# Side-chain changes in a minibinder against a carboxypeptidase-like protein

The target was a carboxypeptidase-like protein from Flavobacteriaceae, possibly a single domain of it.

Target sequence: MKHIFLIFAFLSSAIMFAQDGATIKGNVLDLEANNTPLEMARVSIKETGDKTISDQEGNFTLKGLNPGTYTVSLSFVGYETKTIEVNVAANHTTQIKESLGANTLSLDALMLTLASSDKNETATITTASN

Starting binder sequence: SLMIRFMLIAFRKFKHILEKRLEEDPDLSPEFRQAIIIAIRVIEEILEVLEELQKEEEARQGNNN

All structures and all shifts in binding described here were computed, and none was measured.

1. The first design carried F14I. In the starting binder, which served as the initial reference, Phe14 sat in the first helix and lay against Val77 and Gly78 of the target. What F14I did, basically, was boost predicted binding. The isoleucine met different partners, the target's helical residues Leu107 and Leu110. The binder's second helix also changed its contacts: Ile38 reached target Ala115 and Asp118, while Glu31 lost its salt bridge to target Lys119 and Ala35 left Ala115. A compact, branched hydrocarbon probably fitted the two leucines well and let the helices settle differently against each other. This design became the reference.

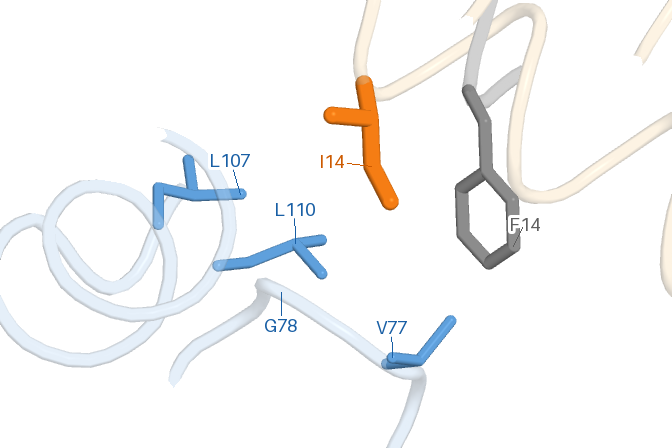
F14I, with the old side chain in gray, the new one in orange, and target residues Val77, Gly78, Leu107 and Leu110 in blue. Throughout, dashed lines are the polar contacts of just the one model drawn; a bond that most other predictions lack is treated as absent in the text.

2. Next came I9P, in the first helix, where Ile9 rested on the target's Glu39, Met40 and Phe76. Set against the reference, the variant was predicted to bind far more weakly. No reliable bound arrangement emerged, so there were no new contacts to inspect. Proline lacks the amide hydrogen that a helical hydrogen bond needs, and it probably distorted the helix in the middle of its binding face.

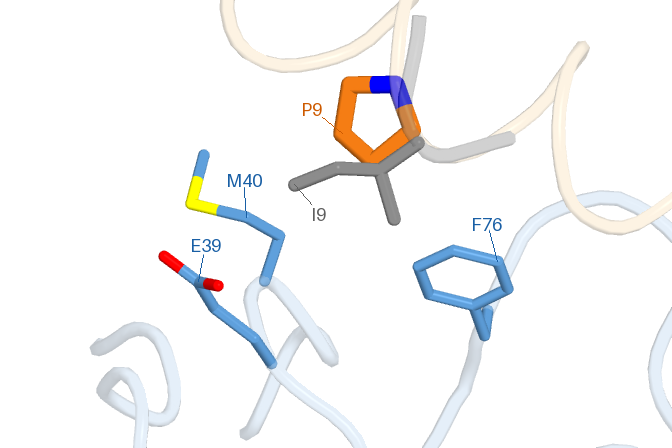
I9P, shown with target residues Glu39, Met40 and Phe76.

3. I9L changed the same isoleucine, again over target Glu39, Met40 and Phe76. It seemed to leave the predicted affinity intact. Leucine kept the same partners, which suggested that this spot accepted a medium-sized aliphatic side chain with either branching pattern, provided the helix was preserved. With no clear gain, the reference kept Ile9.

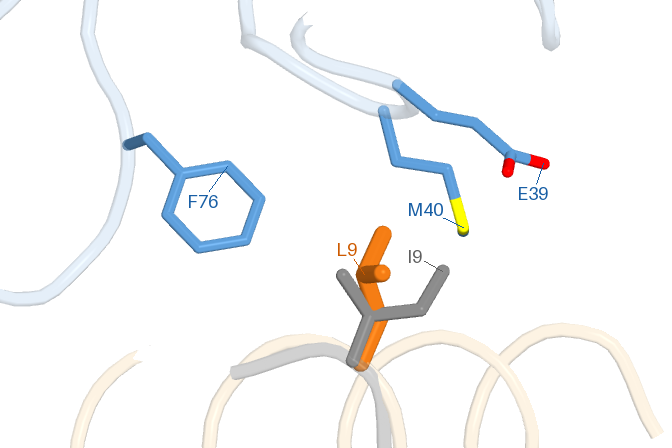
I9L beside the target's Glu39, Met40 and Phe76.

4. R41Y lay in the second helix, where Arg41 only grazed the target's Asp118. The models gave essentially unaltered binding for this change. Tyrosine likewise made only a glancing contact with Asp118. In this reference the position was apparently too peripheral for the exchange of a positive charge for an aromatic ring to matter, and arginine stayed.

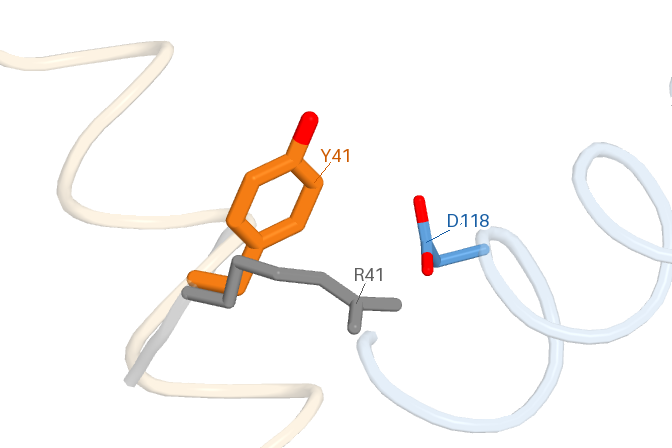
R41Y and the target's Asp118.

5. I14R returned to binder position 14, where isoleucine now lay against target Leu107 and Leu110. Its effect was to reduce predicted binding. The arginine brushed Val77, Gly78, Ser106 and Leu110 of the target without settling on any of them, and binder Ile38 lost Ala115 and Asp118. These largely nonpolar surroundings offered little to compensate a charged group. Of the three residues seen here, the compact aliphatic one appeared to suit the leucines best, and it was retained.

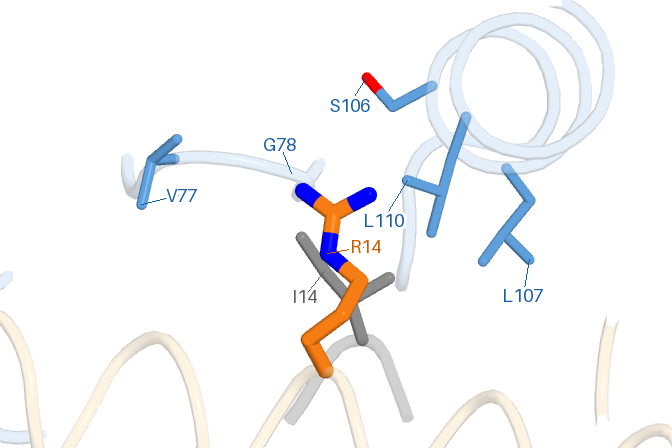
I14R among target residues Val77, Gly78, Ser106, Leu107 and Leu110.

6. F6T replaced a phenylalanine in the first helix that covered the target's Met40 and Phe76. Compared with the reference, its computed binding was inferior. Threonine still reached Met40 but no longer Phe76. Binder Leu2 picked up target Ile53, but further along the helix Lys13 lost target Tyr79, Ile17 lost target Ala102, and His16 lost its hydrogen bond to the backbone of target Glu32. The large ring had probably helped seat the whole helix, which a short, polar side chain could not do. Phe6 was kept.

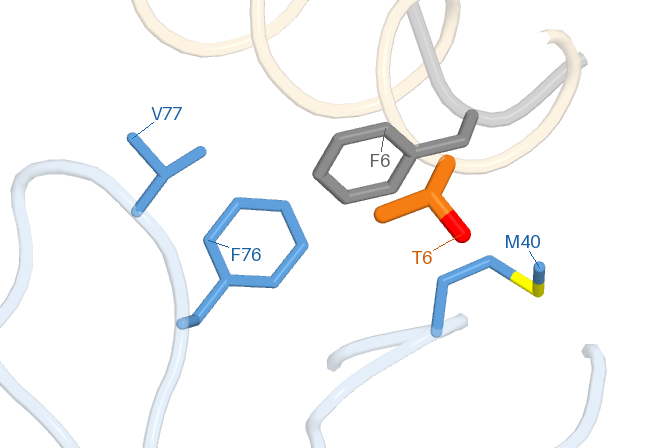
F6T with the target's Met40, Phe76 and Val77.

7. F32Q changed another phenylalanine, this one early in the second helix and in contact with target Asp108 and Met111. In the predictions, affinity appeared to be about the same. Glutamine made only a faint contact with Met111, so the ring's packing had apparently contributed little. Unlike position 6, this site tolerated a polar replacement, although the reference was left as it was.

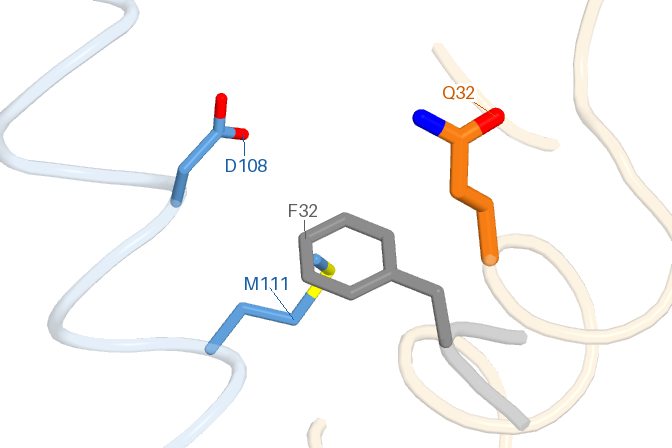
F32Q next to Asp108 and Met111 of the target.

8. A39N enlarged a second-helix alanine that sat against the target's Met111. For this design the models returned impaired binding. Asparagine still touched Met111, but the neighboring binder residue Ile38 came away from target Ala115 and Asp118. A larger, polar group facing a methionine probably disturbed the close approach of the helices, and asparagine is also a poorer helix former than alanine. Ala39 remained.

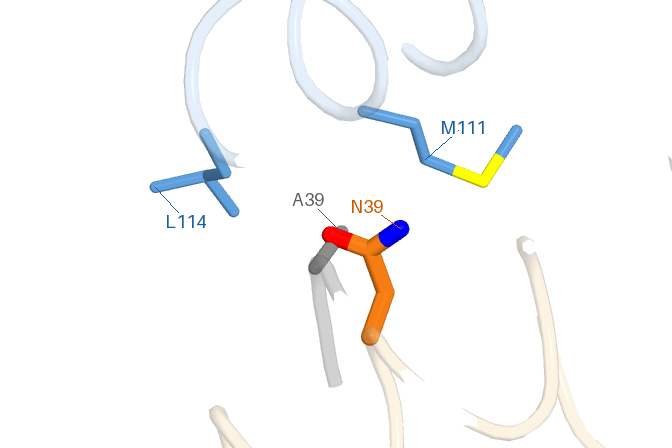
A39N, drawn with target residues Met111 and Leu114.

9. R21H altered the far end of the first helix, where Arg21 formed a salt bridge with the target's Asp108. What the change did was weaken predicted binding. Histidine made no persistent contact with the target. Being shorter than arginine and mostly uncharged at neutral pH, it probably had neither the reach nor the charge to hold the aspartate, and it was not adopted.

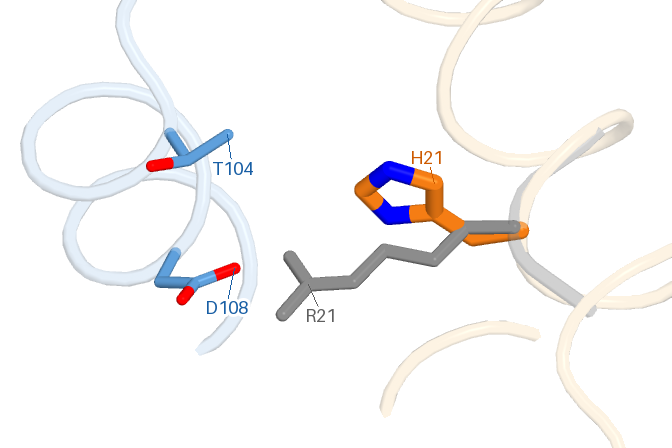
R21H near the target's Thr104 and Asp108.

10. R21K put lysine in place of the same arginine, the partner of target Asp108. This variant was predicted to bind less well than the reference. The salt bridge survived, yet binder Ile38 lost its contacts with target Ala115 and Asp118. Positive charge alone was therefore apparently not enough. Arginine's flat guanidinium group can make paired hydrogen bonds to a carboxylate and may have fixed the geometry better, though the contacts did not show how the effect reached Ile38. The reference kept its arginine.

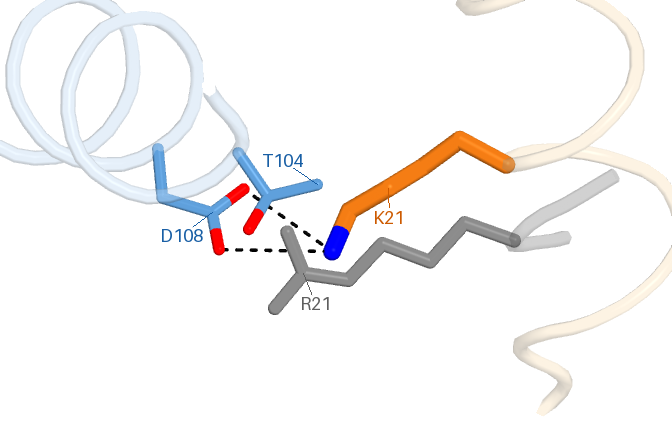
R21K with target residues Thr104 and Asp108.

11. R21G removed the side chain that paired with target Asp108 altogether. This seemed to diminish predicted affinity greatly, and the complex could not be modelled with any certainty. Glycine gave up the salt bridge and probably loosened the helix as well, which could explain why it fared worse than histidine or lysine. Arg21 stayed, having outperformed all three replacements.

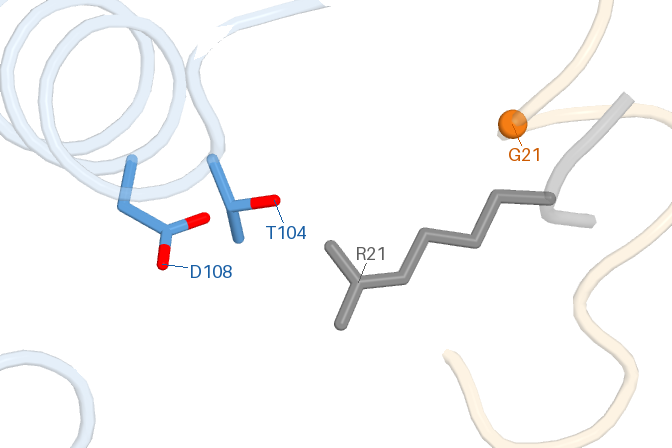
R21G, shown alongside the target's Thr104 and Asp108.

12. F6K revisited the binder ring that lay over target Met40 and Phe76. The modelled result was poorer binding. Lysine kept the contact with Met40 but lost Phe76, and it placed its positive charge near the target's Arg42. Binder Lys13 again lost target Tyr79. Charge repulsion may have contributed, but neutral threonine had also done worse, so the simpler shared explanation was the loss of a broad hydrophobic surface against Phe76. Phenylalanine was retained.

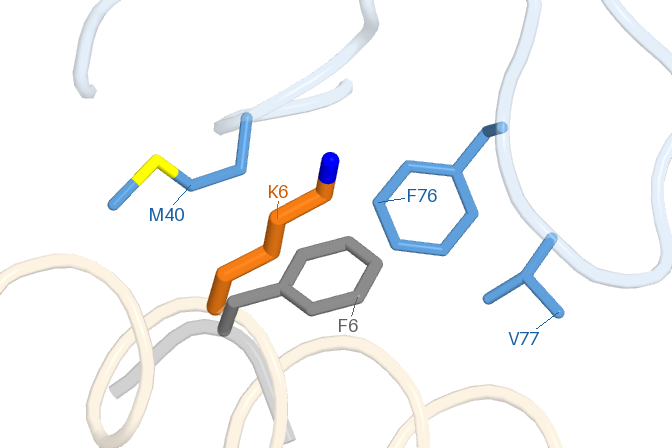
F6K and target residues Met40, Phe76 and Val77.

13. I38A trimmed a second-helix isoleucine that touched the target's Ala115, Asp118 and Lys119. The upshot was stronger predicted binding. Alanine kept Ala115 and Asp118 and touched Glu121 in place of Lys119. The contacts alone did not explain the gain, but a small residue that favors helices may have fitted more easily against this mostly charged stretch. If so, the loss of Ile38's contacts in earlier designs had signalled a shifted helix more than a need for bulk. This design became the reference, carrying F14I + I38A.

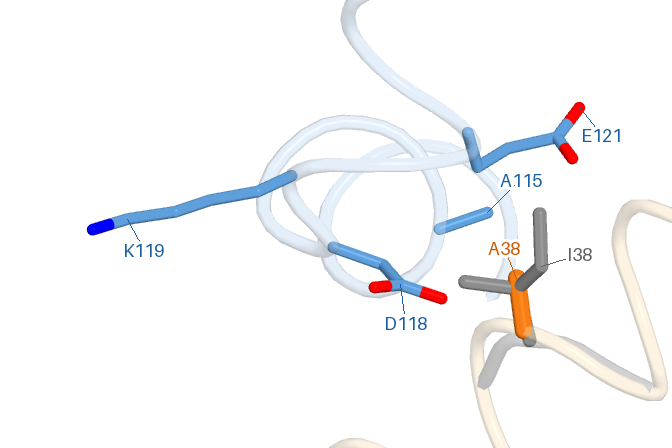
I38A with the target's Ala115, Asp118, Lys119 and Glu121.

14. I36L changed a second-helix residue that leaned on the target's Met111. Against the new reference, its computed binding was practically indistinguishable. Leucine met the same methionine, whose flexible side chain could presumably accommodate either isomer. As at position 9, rearranging the branches of an aliphatic residue made little difference, and Ile36 was kept.

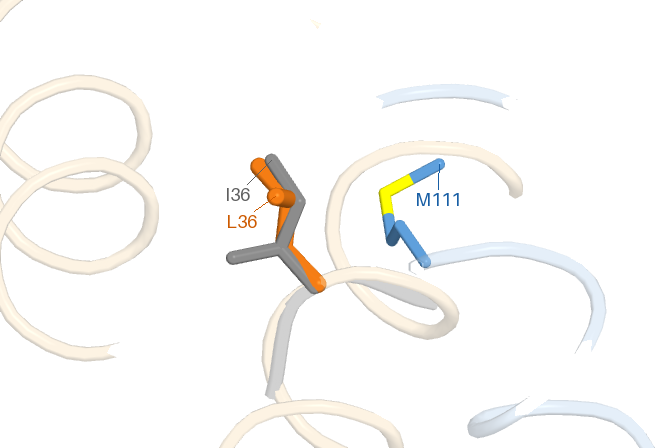
I36L beside target residue Met111.

15. V42Y lay further along the second helix, where Val42 contacted target Leu114 and Asp118. It appeared to lower the predicted affinity. Tyrosine still touched Leu114 but lost Asp118. Binder Ala38 also lost that aspartate, and the salt bridge that binder Arg41 made with it in the current reference disappeared. Since all these losses involved the same target residue, the bulky ring had probably pushed this part of the interface apart. Valine stayed.

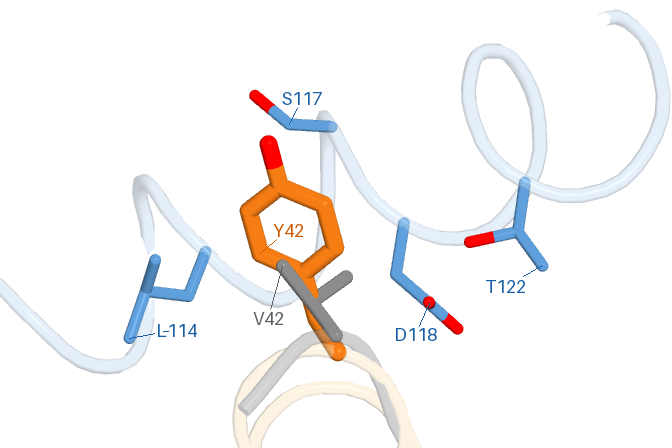
V42Y among the target's Leu114, Ser117, Asp118 and Thr122.

16. R5I replaced an arginine near the start of the first helix that formed a salt bridge with target Glu39 and lay against Met40. The models showed no appreciable change in binding. Isoleucine could not make the salt bridge and only skimmed Met40. This ion pair, at the edge of the interface and probably exposed to water, seemed to be worth much less than the one made by Arg21. The change was not carried forward.

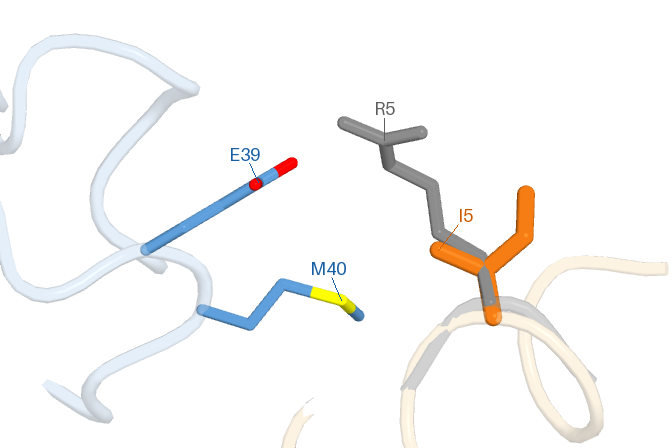
R5I with target residues Glu39 and Met40.

17. K13F changed the middle of the first helix. There Lys13 formed a salt bridge with the target's Asp30 while lying along its Leu38, Phe76 and Tyr79. The change sharply reduced predicted binding, and no dependable complex was obtained. Lysine had probably served two purposes, its methylene chain matching the hydrophobic residues and its amino group pairing with the aspartate. A rigid ring could have crowded the site while leaving Asp30 without its partner. Lys13 was retained.

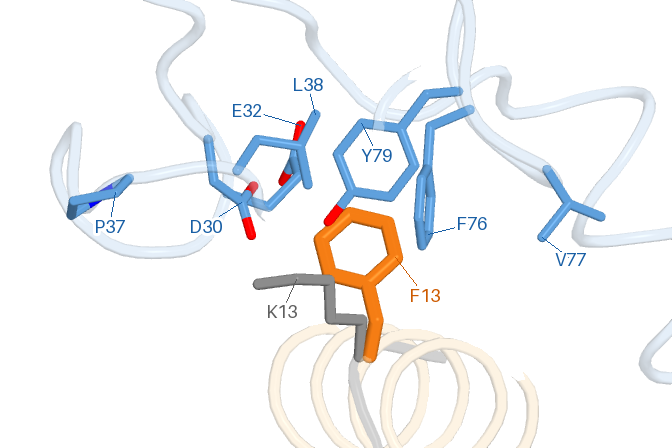
K13F laid onto the reference's pose, with target residues Asp30, Glu32, Pro37, Leu38, Phe76, Val77 and Tyr79.

18. L18F enlarged a first-helix leucine that touched the target's Met111. Compared with the reference, the variant had superior predicted binding. Phenylalanine kept Met111 and also reached target Leu107, while binder Arg5 lost its contact with target Met40. The ring probably filled available space on the hydrophobic face of the target helix, extending the patch already engaged by binder Ile14. This design became the reference.

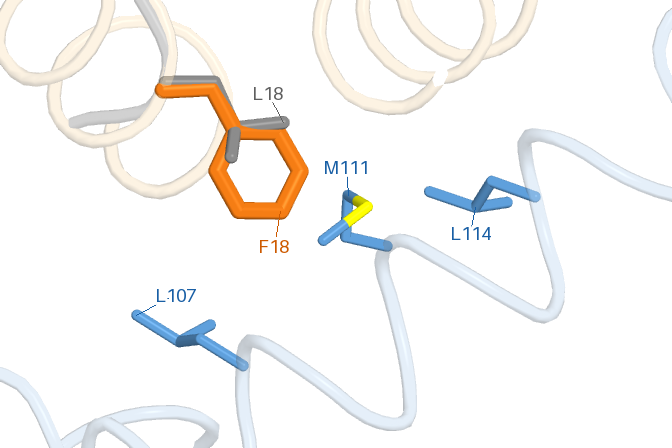
L18F with the target's Leu107, Met111 and Leu114.

The best design overall carried F14I + L18F + I38A. It was predicted to bind far better than the starting binder, and its interface was modelled with confidence.

Final binder sequence: SLMIRFMLIAFRKIKHIFEKRLEEDPDLSPEFRQAIIAAIRVIEEILEVLEELQKEEEARQGNNN

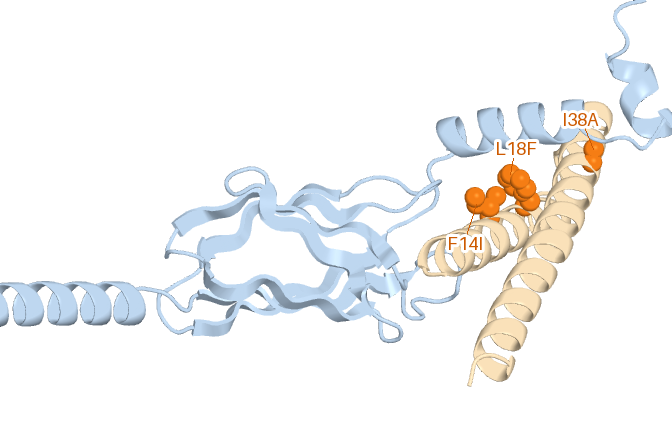
The whole final complex, with the target in pale blue, the binder in pale orange, and the side chains that differ from the start as orange spheres.

Taken together, the predictions favored a binder that engaged two neighboring surfaces of the target. On the surface around target Met40, Phe76 and Tyr79, they favored a large hydrophobic ring at binder position 6, isoleucine or leucine at 9, and lysine at 13 to reach target Asp30. Binder His16, Ile17 and Lys20 also contacted the target around Glu32, but were never varied.

On the target helix bearing Leu107, Leu110, Met111 and Leu114, the predictions favored a compact aliphatic residue at binder position 14, an aromatic ring at 18, and arginine specifically at 21, opposite target Asp108. The binder's second helix did best with modest side chains: isoleucine or leucine at 36, alanine at 38 and 39, and valine at 42. Positions 5, 32 and 41 each tolerated the one very different residue tried there.

The models argued against proline or glycine at the first-helix positions tested, polar or charged replacements at 6, 14 and 39, and aromatic bulk at 13 or 42. Added hydrophobic bulk was favored at position 18, where the target seemed to offer both room and a nonpolar surface to receive it.